The binder covers a patch of strands and an adjoining loop on an Enterococcus protein, the NIF system FeS cluster assembly NifU N-terminal domain-containing protein. The binder is a nanobody, numbered sequentially along its chain. Structures and outcomes here are computed, with each verdict on binding resting on how a predicted interface scores.

The target: MKRIKDLQELVSYFSEDKTFIHDGYYRIRILDKETIELAFLVAGPCGDTLVHPQITVTLTESSALAIKLIDMYVTPPLFLTREESNKQEIDQQLDKLIEKFINIKNKNTTYS

The starting nanobody: EVQLVESGGGLVQAGGSLRLSCVASGIRIGNNAVAWYRQPPGNERDWVATIFDGSTNYADSVKGRFTVSRDNAKNTLYLQMNSLEPEDTATYYCWDYDYDIWGQGTLVTVSS

The two are predicted to dock like this:
Amino acid sequence: MKRIKDLQELVSYFSEDKTFIHDGYYRIRILDKETIELAFLVAGPCGDTLVHPQITVTLTESSALAIKLIDMYVTPPLFLTREESNKQEIDQQLDKLIEKFINIKNKNTTYS
Amino acid sequence: EVQLVESGGGLVQAGGSLRLSCVASGIRIGNNAVAWYRQPPGNERDWVATIFDGSTNYADSVKGRFTVSRDNAKNTLYLQMNSLEPEDTATYYCWDYDYDIWGQGTLVTVSS
């Protein structure tokens, strides 16, 4: 699956500490052997950063599933836990976030 | 036996202030996304404010009047409500995203 390969490459490129690149902050955290967390963050009004979004993914050699999503920047904040009723939405949000990471990785490499 | 318990509600005159508390037991609310919602009589629950990992966001109707905070030592979420208006009358609930649990609510009545 293209998603699995893309995520494996992104994990090796992005830091667990948020890093400002071009339009906001990016980070990928490894939570355990089969769980990662991707986040794009924007500056908040109080000097902190707001996730927009943060997605928790179960990632194995055969599977890549979005299991939790939080978006603090939208109103009201969005909280999704994977269920049958929302699995298409949460997976679409993961695909968008992966594409965002790939695009920013390509931009960062081009300007280095 | 994870539980959230709200308190601090009551009857208050318009223009007054109240501070609500939400005490967690069986879990630590430290870094969780935790939120205040309210349900006006005969209406749906509406989002009020959220705190996640030190960042906050507020519904437009309460910005500048309400402040969400937490005290990790007391495992407690707070909602400071100032300049209260009759439209703020509702049962106020706290919610923890990670455990997907709600408190039983505390009633706030704002009289003219």
């Amino acid at each position: 699956m293209k998603r699995i390969k893309d995520l494996q490459e992104l994990v090796s490129y992005f830091s667990e500490d948020k890093t400002f690149i071009h339009d906001g902050y990016y980070r990928i955290r490894i939570l355990d052997k089969e769980t990662i967390e991707l986040a794009f963050l924007v500056a908040g009004p109080c000097g902190d950063t707001l996730v927009h979004p943060q997605i928790t993914v179960t990632l194995t050699e055969s599977s890549a599933l979005a299991i939790k999503l939080i978006d603090m920047y939208v109103t009201p904040p969005l909280f999704l836990t994977r269920e049958e009723s929302n699995k298409q939405e949460i997976d679409q949000q993961l695909d968008k976030l992966i594409e965002k990471f790939i695009n920013i990785k390509n931009k960062n490499t081009t300007y280095s | 036996e994870v539980q959230l318990v709200e308190s601090g509600g009551g009857l208050v005159q318009a223009g007054g202030s109240l501070r609500l508390s939400c005490v967690a037991s069986g879990i630590r609310i430290g870094n969780n996304a935790v939120a205040w919602y309210r349900q006006p009589p005969g209406n749906e629950r509406d989002w009020v404010a959220t705190i996640f990992d030190g960042s906050t966001n507020y519904a437009d109707s309460v910005k500048g009047r309400f402040t969400v905070s937490r005290d990790n030592a007391k495992n407690t979420l707070y909602l400071q409500m100032n300049s209260l208006e009759p439209e703020d009358t509702a049962t106020y609930y706290c919610w923890d995203y990670d455990y997907d649990i709600w408190g039983q609510g505390t009633l706030v009545t704002v009289s003219s």

At the outset, the binder's F52 in CDR2 rests against the target's V51, Q54, I70 and M72. Binder residues A33, T50, W95 and Y97 surround the target's F79, and framework W47 lies along the target's T75 to P77. Each step makes replacements in the current lead, initially this design, and they carry forward only if the result beats it. Replacements are always in the binder, and the residues they contact are the target's.

What happens with G54R and S55D in CDR2, plus D98K in CDR3? Predicted affinity is far lower. S55 sat against D48, G54 grazed it, and D98 grazed K68, but the variant cannot be placed reliably. D55 and K98 might each meet a like charge, though neither is tested alone.

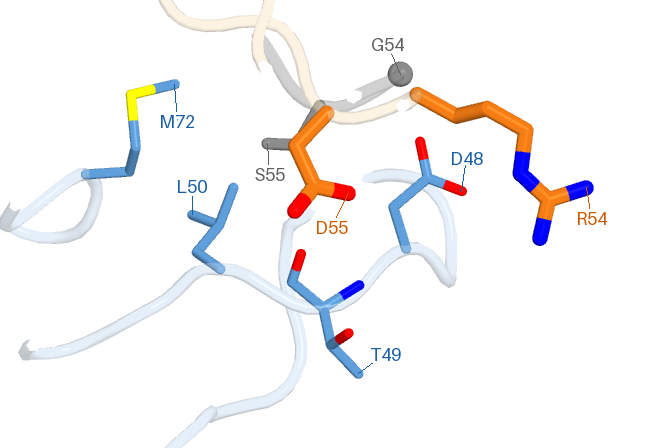
S55D and G54R near the target's D48, T49, L50 and M72, with old side chains gray, new ones orange and target residues blue. In every panel, a dashed line is a polar contact in that particular model; the text counts only contacts that most of the models share.

How do Y97Q and D98N in CDR3 fare? The pair is about level by the score, but the binder sits differently. Y97 touched F79 and L80 and hydrogen-bonded to the L69 and L80 backbone. Q97 instead bonds to the T49 and V51 backbone and touches L50, V51 and M72, while N98 leaves K68 to hydrogen-bond with R29. One set of contacts seems to substitute for another, and the lead stands.

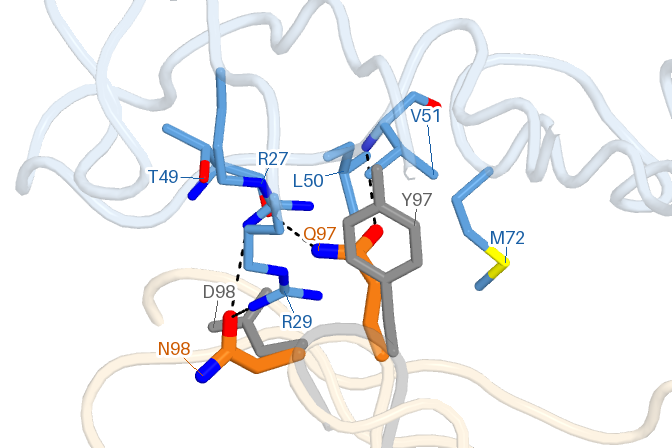
Y97Q and D98N near the target's R27, R29, T49, L50, V51 and M72, with the old binder overlaid on the new pose.

What about F52W, S55H and D98K? They are predicted to impair binding severely, and no dependable pose emerges. Larger side chains may crowd the places F52 held beside V51, I70 and M72 and S55 held beside D48, but their effects cannot be separated from that of K98.

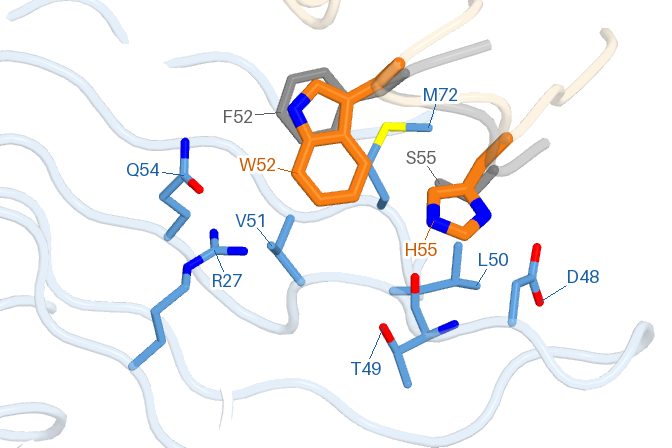
F52W and S55H near the target's R27, D48, T49, L50, V51, Q54 and M72.

What does Y97F do alone? Predicted affinity is higher, and this becomes the current lead. Removing the hydroxyl gives up the hydrogen bonds to the L69 and L80 backbone, yet the ring keeps F79 and L80 and adds K68 and I70. Broader nonpolar contact apparently outweighs those bonds.

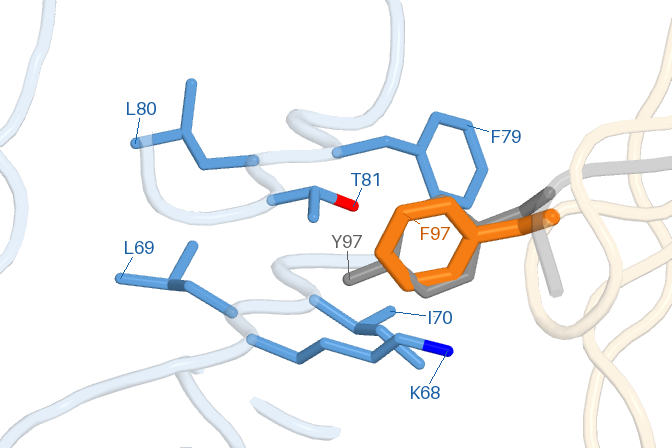
Y97F beside the target's K68, L69, I70, F79, L80 and T81.

Where do S55N and W95Y take the design? It underperforms badly in silico, with no trustworthy placement. S55 lay against D48, and W95 in CDR3 against F79. A smaller ring might cover F79 less well, or asparagine might fit poorly at 55.

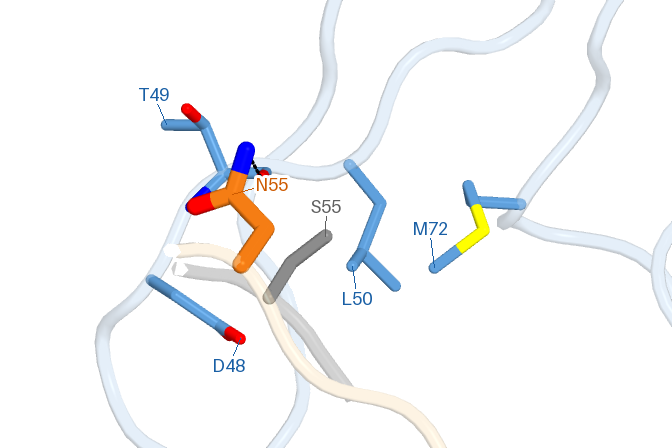
S55N near the target's D48, T49, L50 and M72.

What is the effect of D53A in CDR2? It is computed to be unfavorable. D53 only brushed R27, and alanine has no lasting contact. Even a loosely placed negative charge seems useful near this arginine.

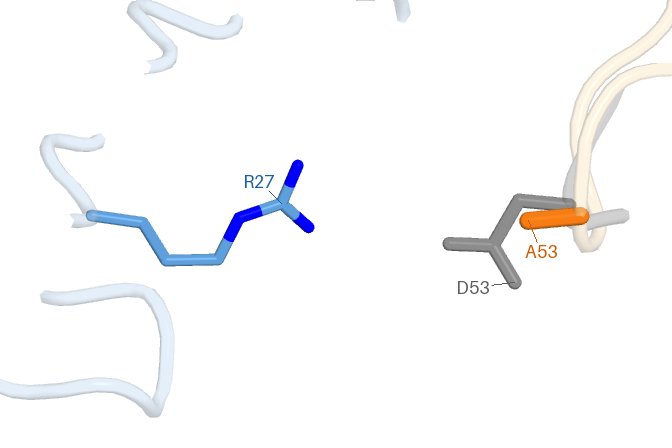
D53A near the target's R27.

How does the combination of G30E, F52L and D98R compare? It outperforms the current lead in silico, and all three carry forward. Position 30 in CDR1 makes no stable contact before or after. L52 keeps V51, I70 and M72 but releases Q54, while R98 retains a backbone hydrogen bond to K68 and adds a salt bridge to E37.

Elsewhere, the binder's D53 now forms salt bridges with R27 and R29, and S55 bonds to the T49 backbone, though A33 and T50 lose F79. The new polar contacts plausibly explain the gain, but no single replacement can claim it.

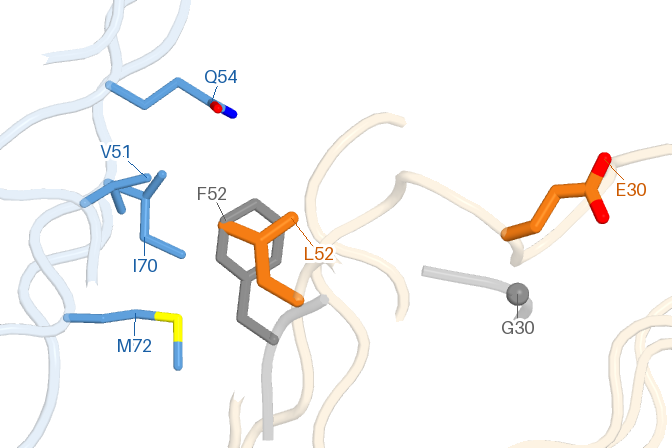
F52L and G30E, with the target's V51, Q54, I70 and M72.

What follows from T56H in CDR2 with F97Y? The variant is far inferior by the score. Position 56 stays at the fringe of D48 and M72. Y97 hydrogen-bonds to the L69 and I70 backbone but loses L80, and R98 loses its bond to K68. This fits the earlier preference for phenylalanine, although H56 may contribute.

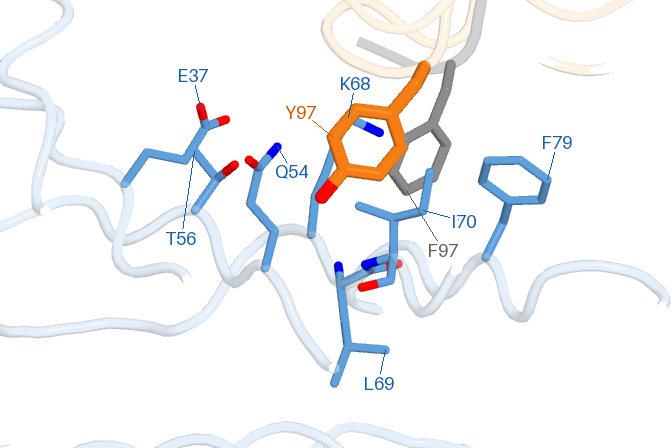
F97Y among the target's E37, Q54, T56, K68, L69, I70 and F79.

And D53Y, W95M and R98Q together? Predicted affinity is much lower, and the pose becomes uncertain. The replacements remove the charges that paired with R27, R29 and E37, along with the ring against F79. Any of these losses could matter.

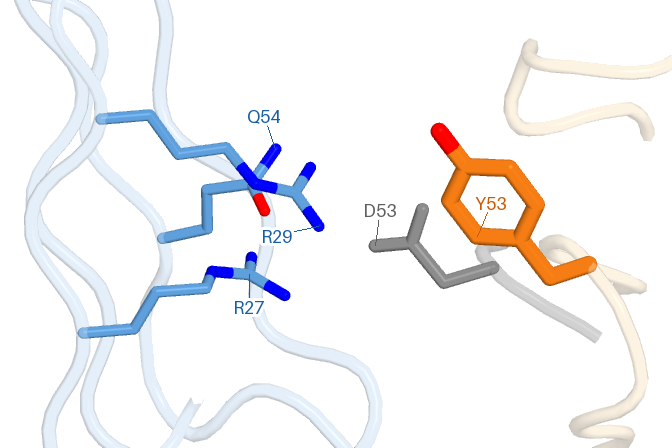
D53Y near the target's R27, R29 and Q54.

How does F97W compare? It is predicted to impair binding. Tryptophan keeps K68, F79 and L80 but loses L69 and I70, and R98 loses its backbone bond to K68. The larger ring seems to fit this surface less closely.

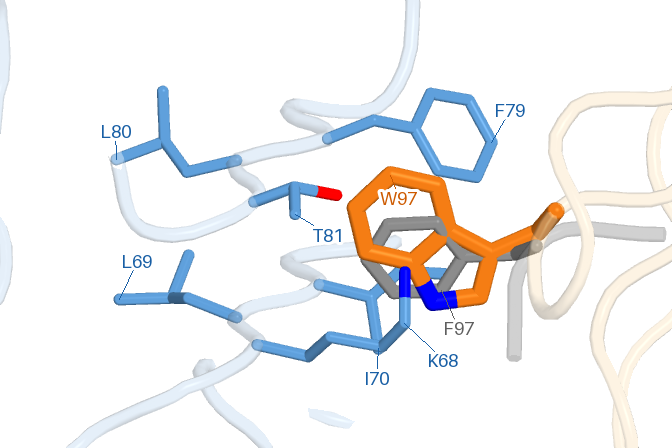
F97W beside the target's K68, L69, I70, F79, L80 and T81.

What does S55M bring? It underperforms in silico. Serine touched D48 and hydrogen-bonded to the T49 backbone, whereas methionine lies against T49, L50 and V51 without that bond. F97 also loses I70, and R98 its bond to K68, suggesting that bulk here unsettles distant contacts.

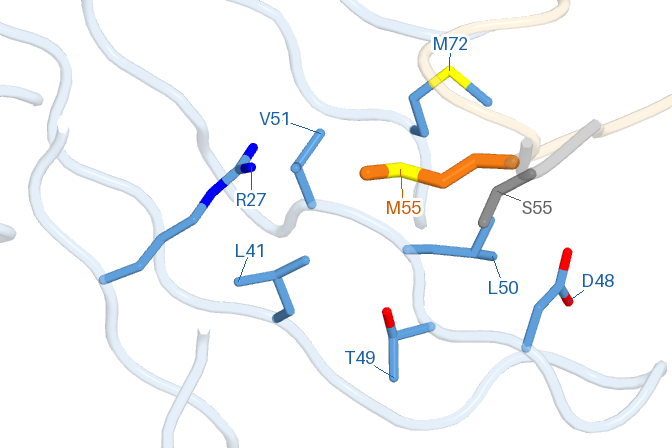
S55M near the target's R27, L41, D48, T49, L50, V51 and M72.

What comes of V34L in CDR1 with N57K in CDR2? They are predicted to improve binding, and both join the current lead. N57 hydrogen-bonded to the M72 backbone. The longer lysine bonds to the backbone of M72, Y73 and V74 and to T75, and rests against M72 and T75. The binder's T50 also regains F79. Lysine's amino group suits a loop offering backbone oxygens, making it the likelier cause, but L34, which stays off the target, could act indirectly.

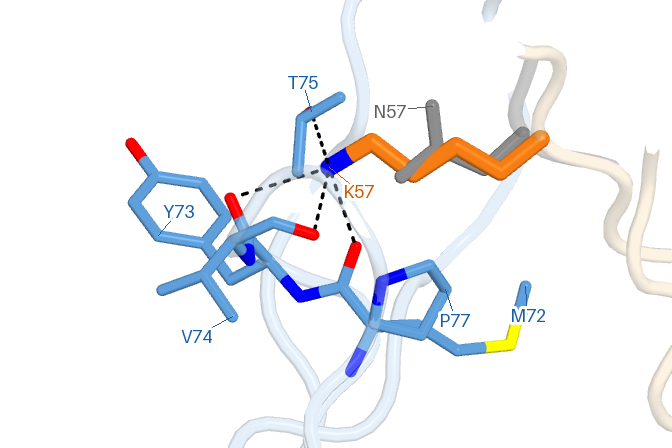
N57K beside the target's M72, Y73, V74, T75 and P77.

How does F97W behave in this background? It is computed to be strongly unfavorable. Tryptophan holds L69 this time but again loses I70, and T50 loses F79. The ring's shape may be responsible, though these modest changes do not explain the size of the drop.

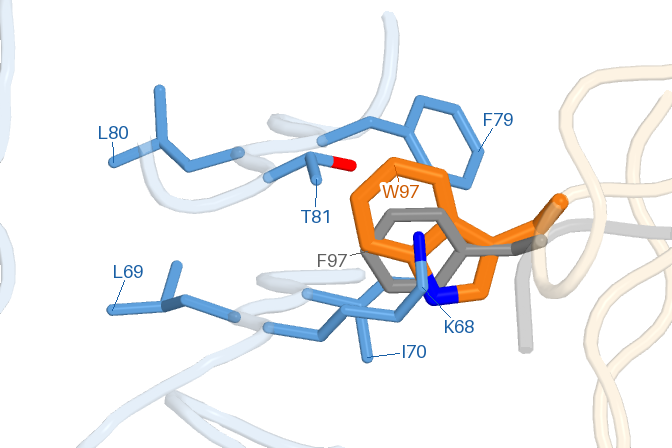
F97W with the target's K68, L69, I70, F79, L80 and T81.

What do D53W and G54N do? The pair is inferior by the score. W53 leans on R29 but cannot form the salt bridges that aspartate made with R27 and R29. Position 54 still just skims D48, and S55 gains M72. The lost charge is the likeliest cost.

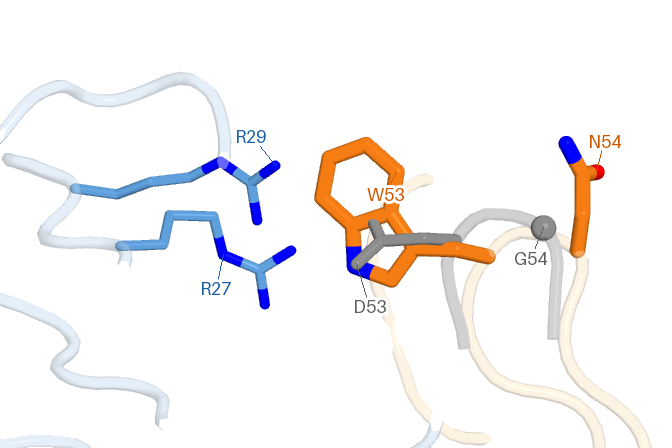
D53W and G54N near the target's R27 and R29.

What if T50I in CDR2 accompanies D53A? Predicted affinity is far lower. I50 adds P77 to threonine's contacts with M72 and F79, but A53 gives up both salt bridges and K57 no longer lies against T75. Since D53A was unfavorable alone, isoleucine's own effect remains unclear.

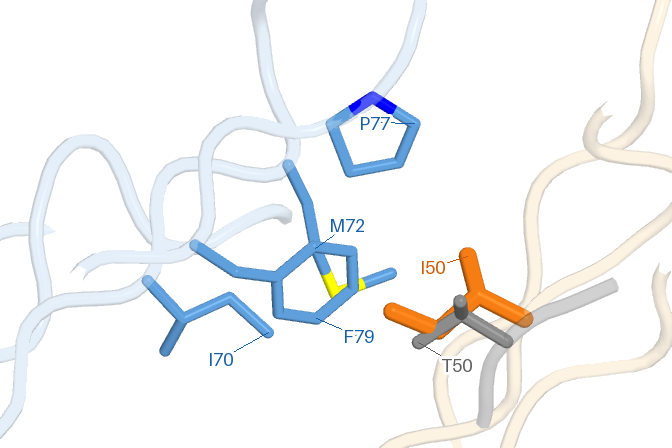
T50I beside the target's I70, M72, P77 and F79.

How do N31S in CDR1, T56D and W95R fare? They are computed to be highly unfavorable. S31 loses a faint contact with R29, D56 brings a negative charge close to D48, and R95 abandons F79. The binder's D100 gains a salt bridge to K68 and a hydrogen bond to T81, apparently too little to offset the probable repulsion and lost aromatic contact.

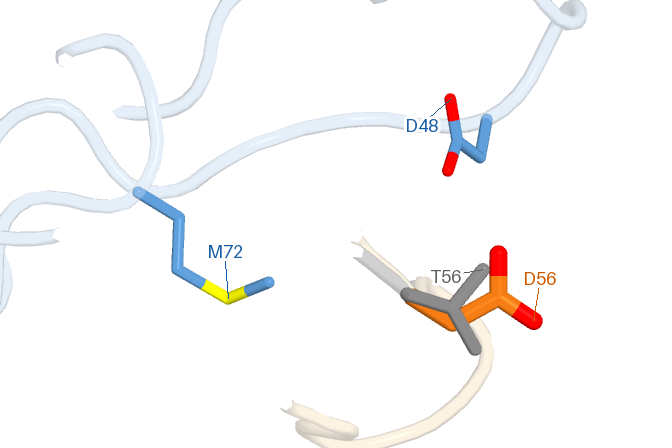
T56D near the target's D48 and M72.

What is the result of D53K? It underperforms in silico. The salt bridges to R27 and R29 give way to a positive charge near R29, although S55 gains M72. Like the other replacements at 53, it suggests that these arginines favor an acidic partner.

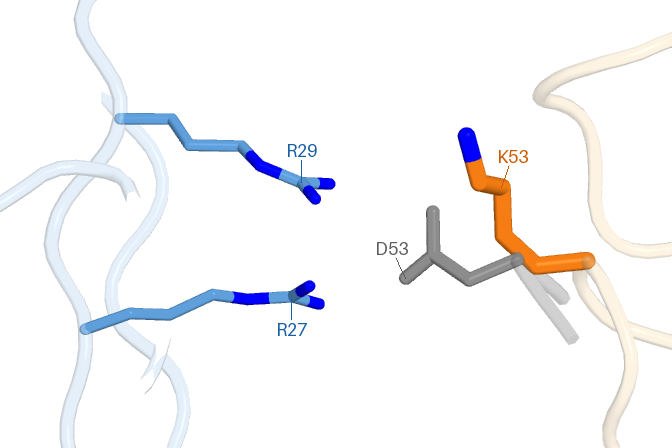
D53K near the target's R27 and R29.

What happens when L52G joins F97W? Binding is predicted to be greatly impaired. Glycine loses leucine's contacts with V51 and I70 and hardly reaches M72, and S55 loses its bond to T49. W97 keeps I70 and gains Q54 but loses L80. Stripping a nonpolar side chain probably adds to the cost already seen for tryptophan.

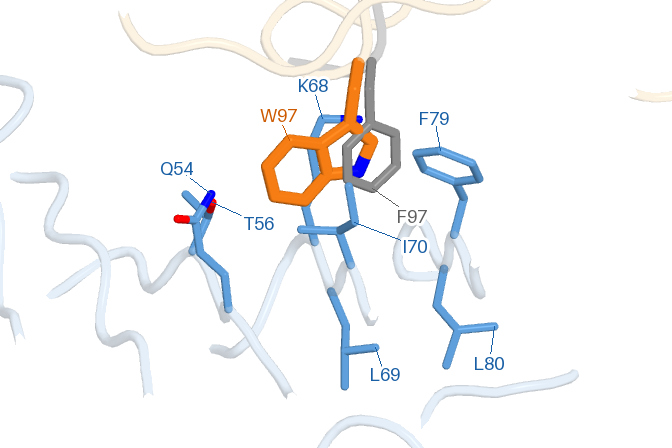
F97W among the target's Q54, T56, K68, L69, I70, F79 and L80.

The best design carries G30E, V34L, F52L, N57K, Y97F and D98R. Its predicted affinity is far higher than that of the start, and its interface is modelled with confidence.

Its sequence: EVQLVESGGGLVQAGGSLRLSCVASGIRIENNALAWYRQPPGNERDWVATILDGSTKYADSVKGRFTVSRDNAKNTLYLQMNSLEPEDTATYYCWDFRYDIWGQGTLVTVSS

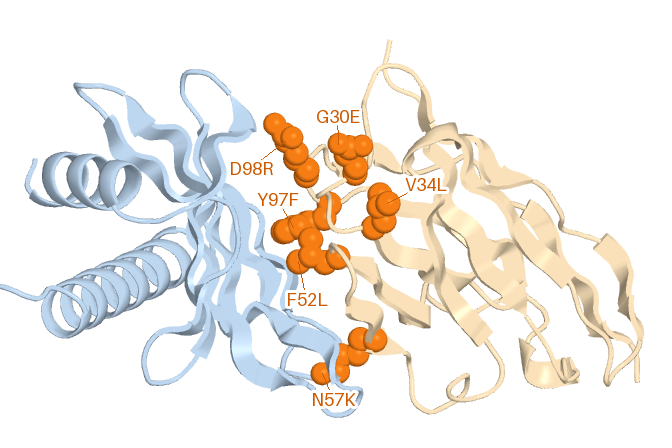
The final complex, with the target pale blue, the binder pale orange and side chains that differ from the start as orange spheres.

The predictions favor a nonpolar center edged with matched polar groups. Binder position 97 does best with phenylalanine, the only side chain tried that spans both I70 and L80 while touching F79. Leucine at 52 covers V51, I70 and M72, W95 and T50 meet F79, and W47 lies on P76 and P77. Every variant replacing W95 fares much worse, though always with other replacements present.

At the edges, the models favor aspartate at 53 for R27 and R29, a small serine at 55 for the T49 backbone, and lysine at 57 for the loop from M72 to T75. Arginine at 98 reaches acidic residues, though its partner varies: E37 earlier, and D32 in the final model, where it also touches L31. The predictions argue most directly against tryptophan or tyrosine at 97, losing the charge at 53, and methionine at 55. Combined replacements also caution against glycine at 52 and an acid beside the target's D48.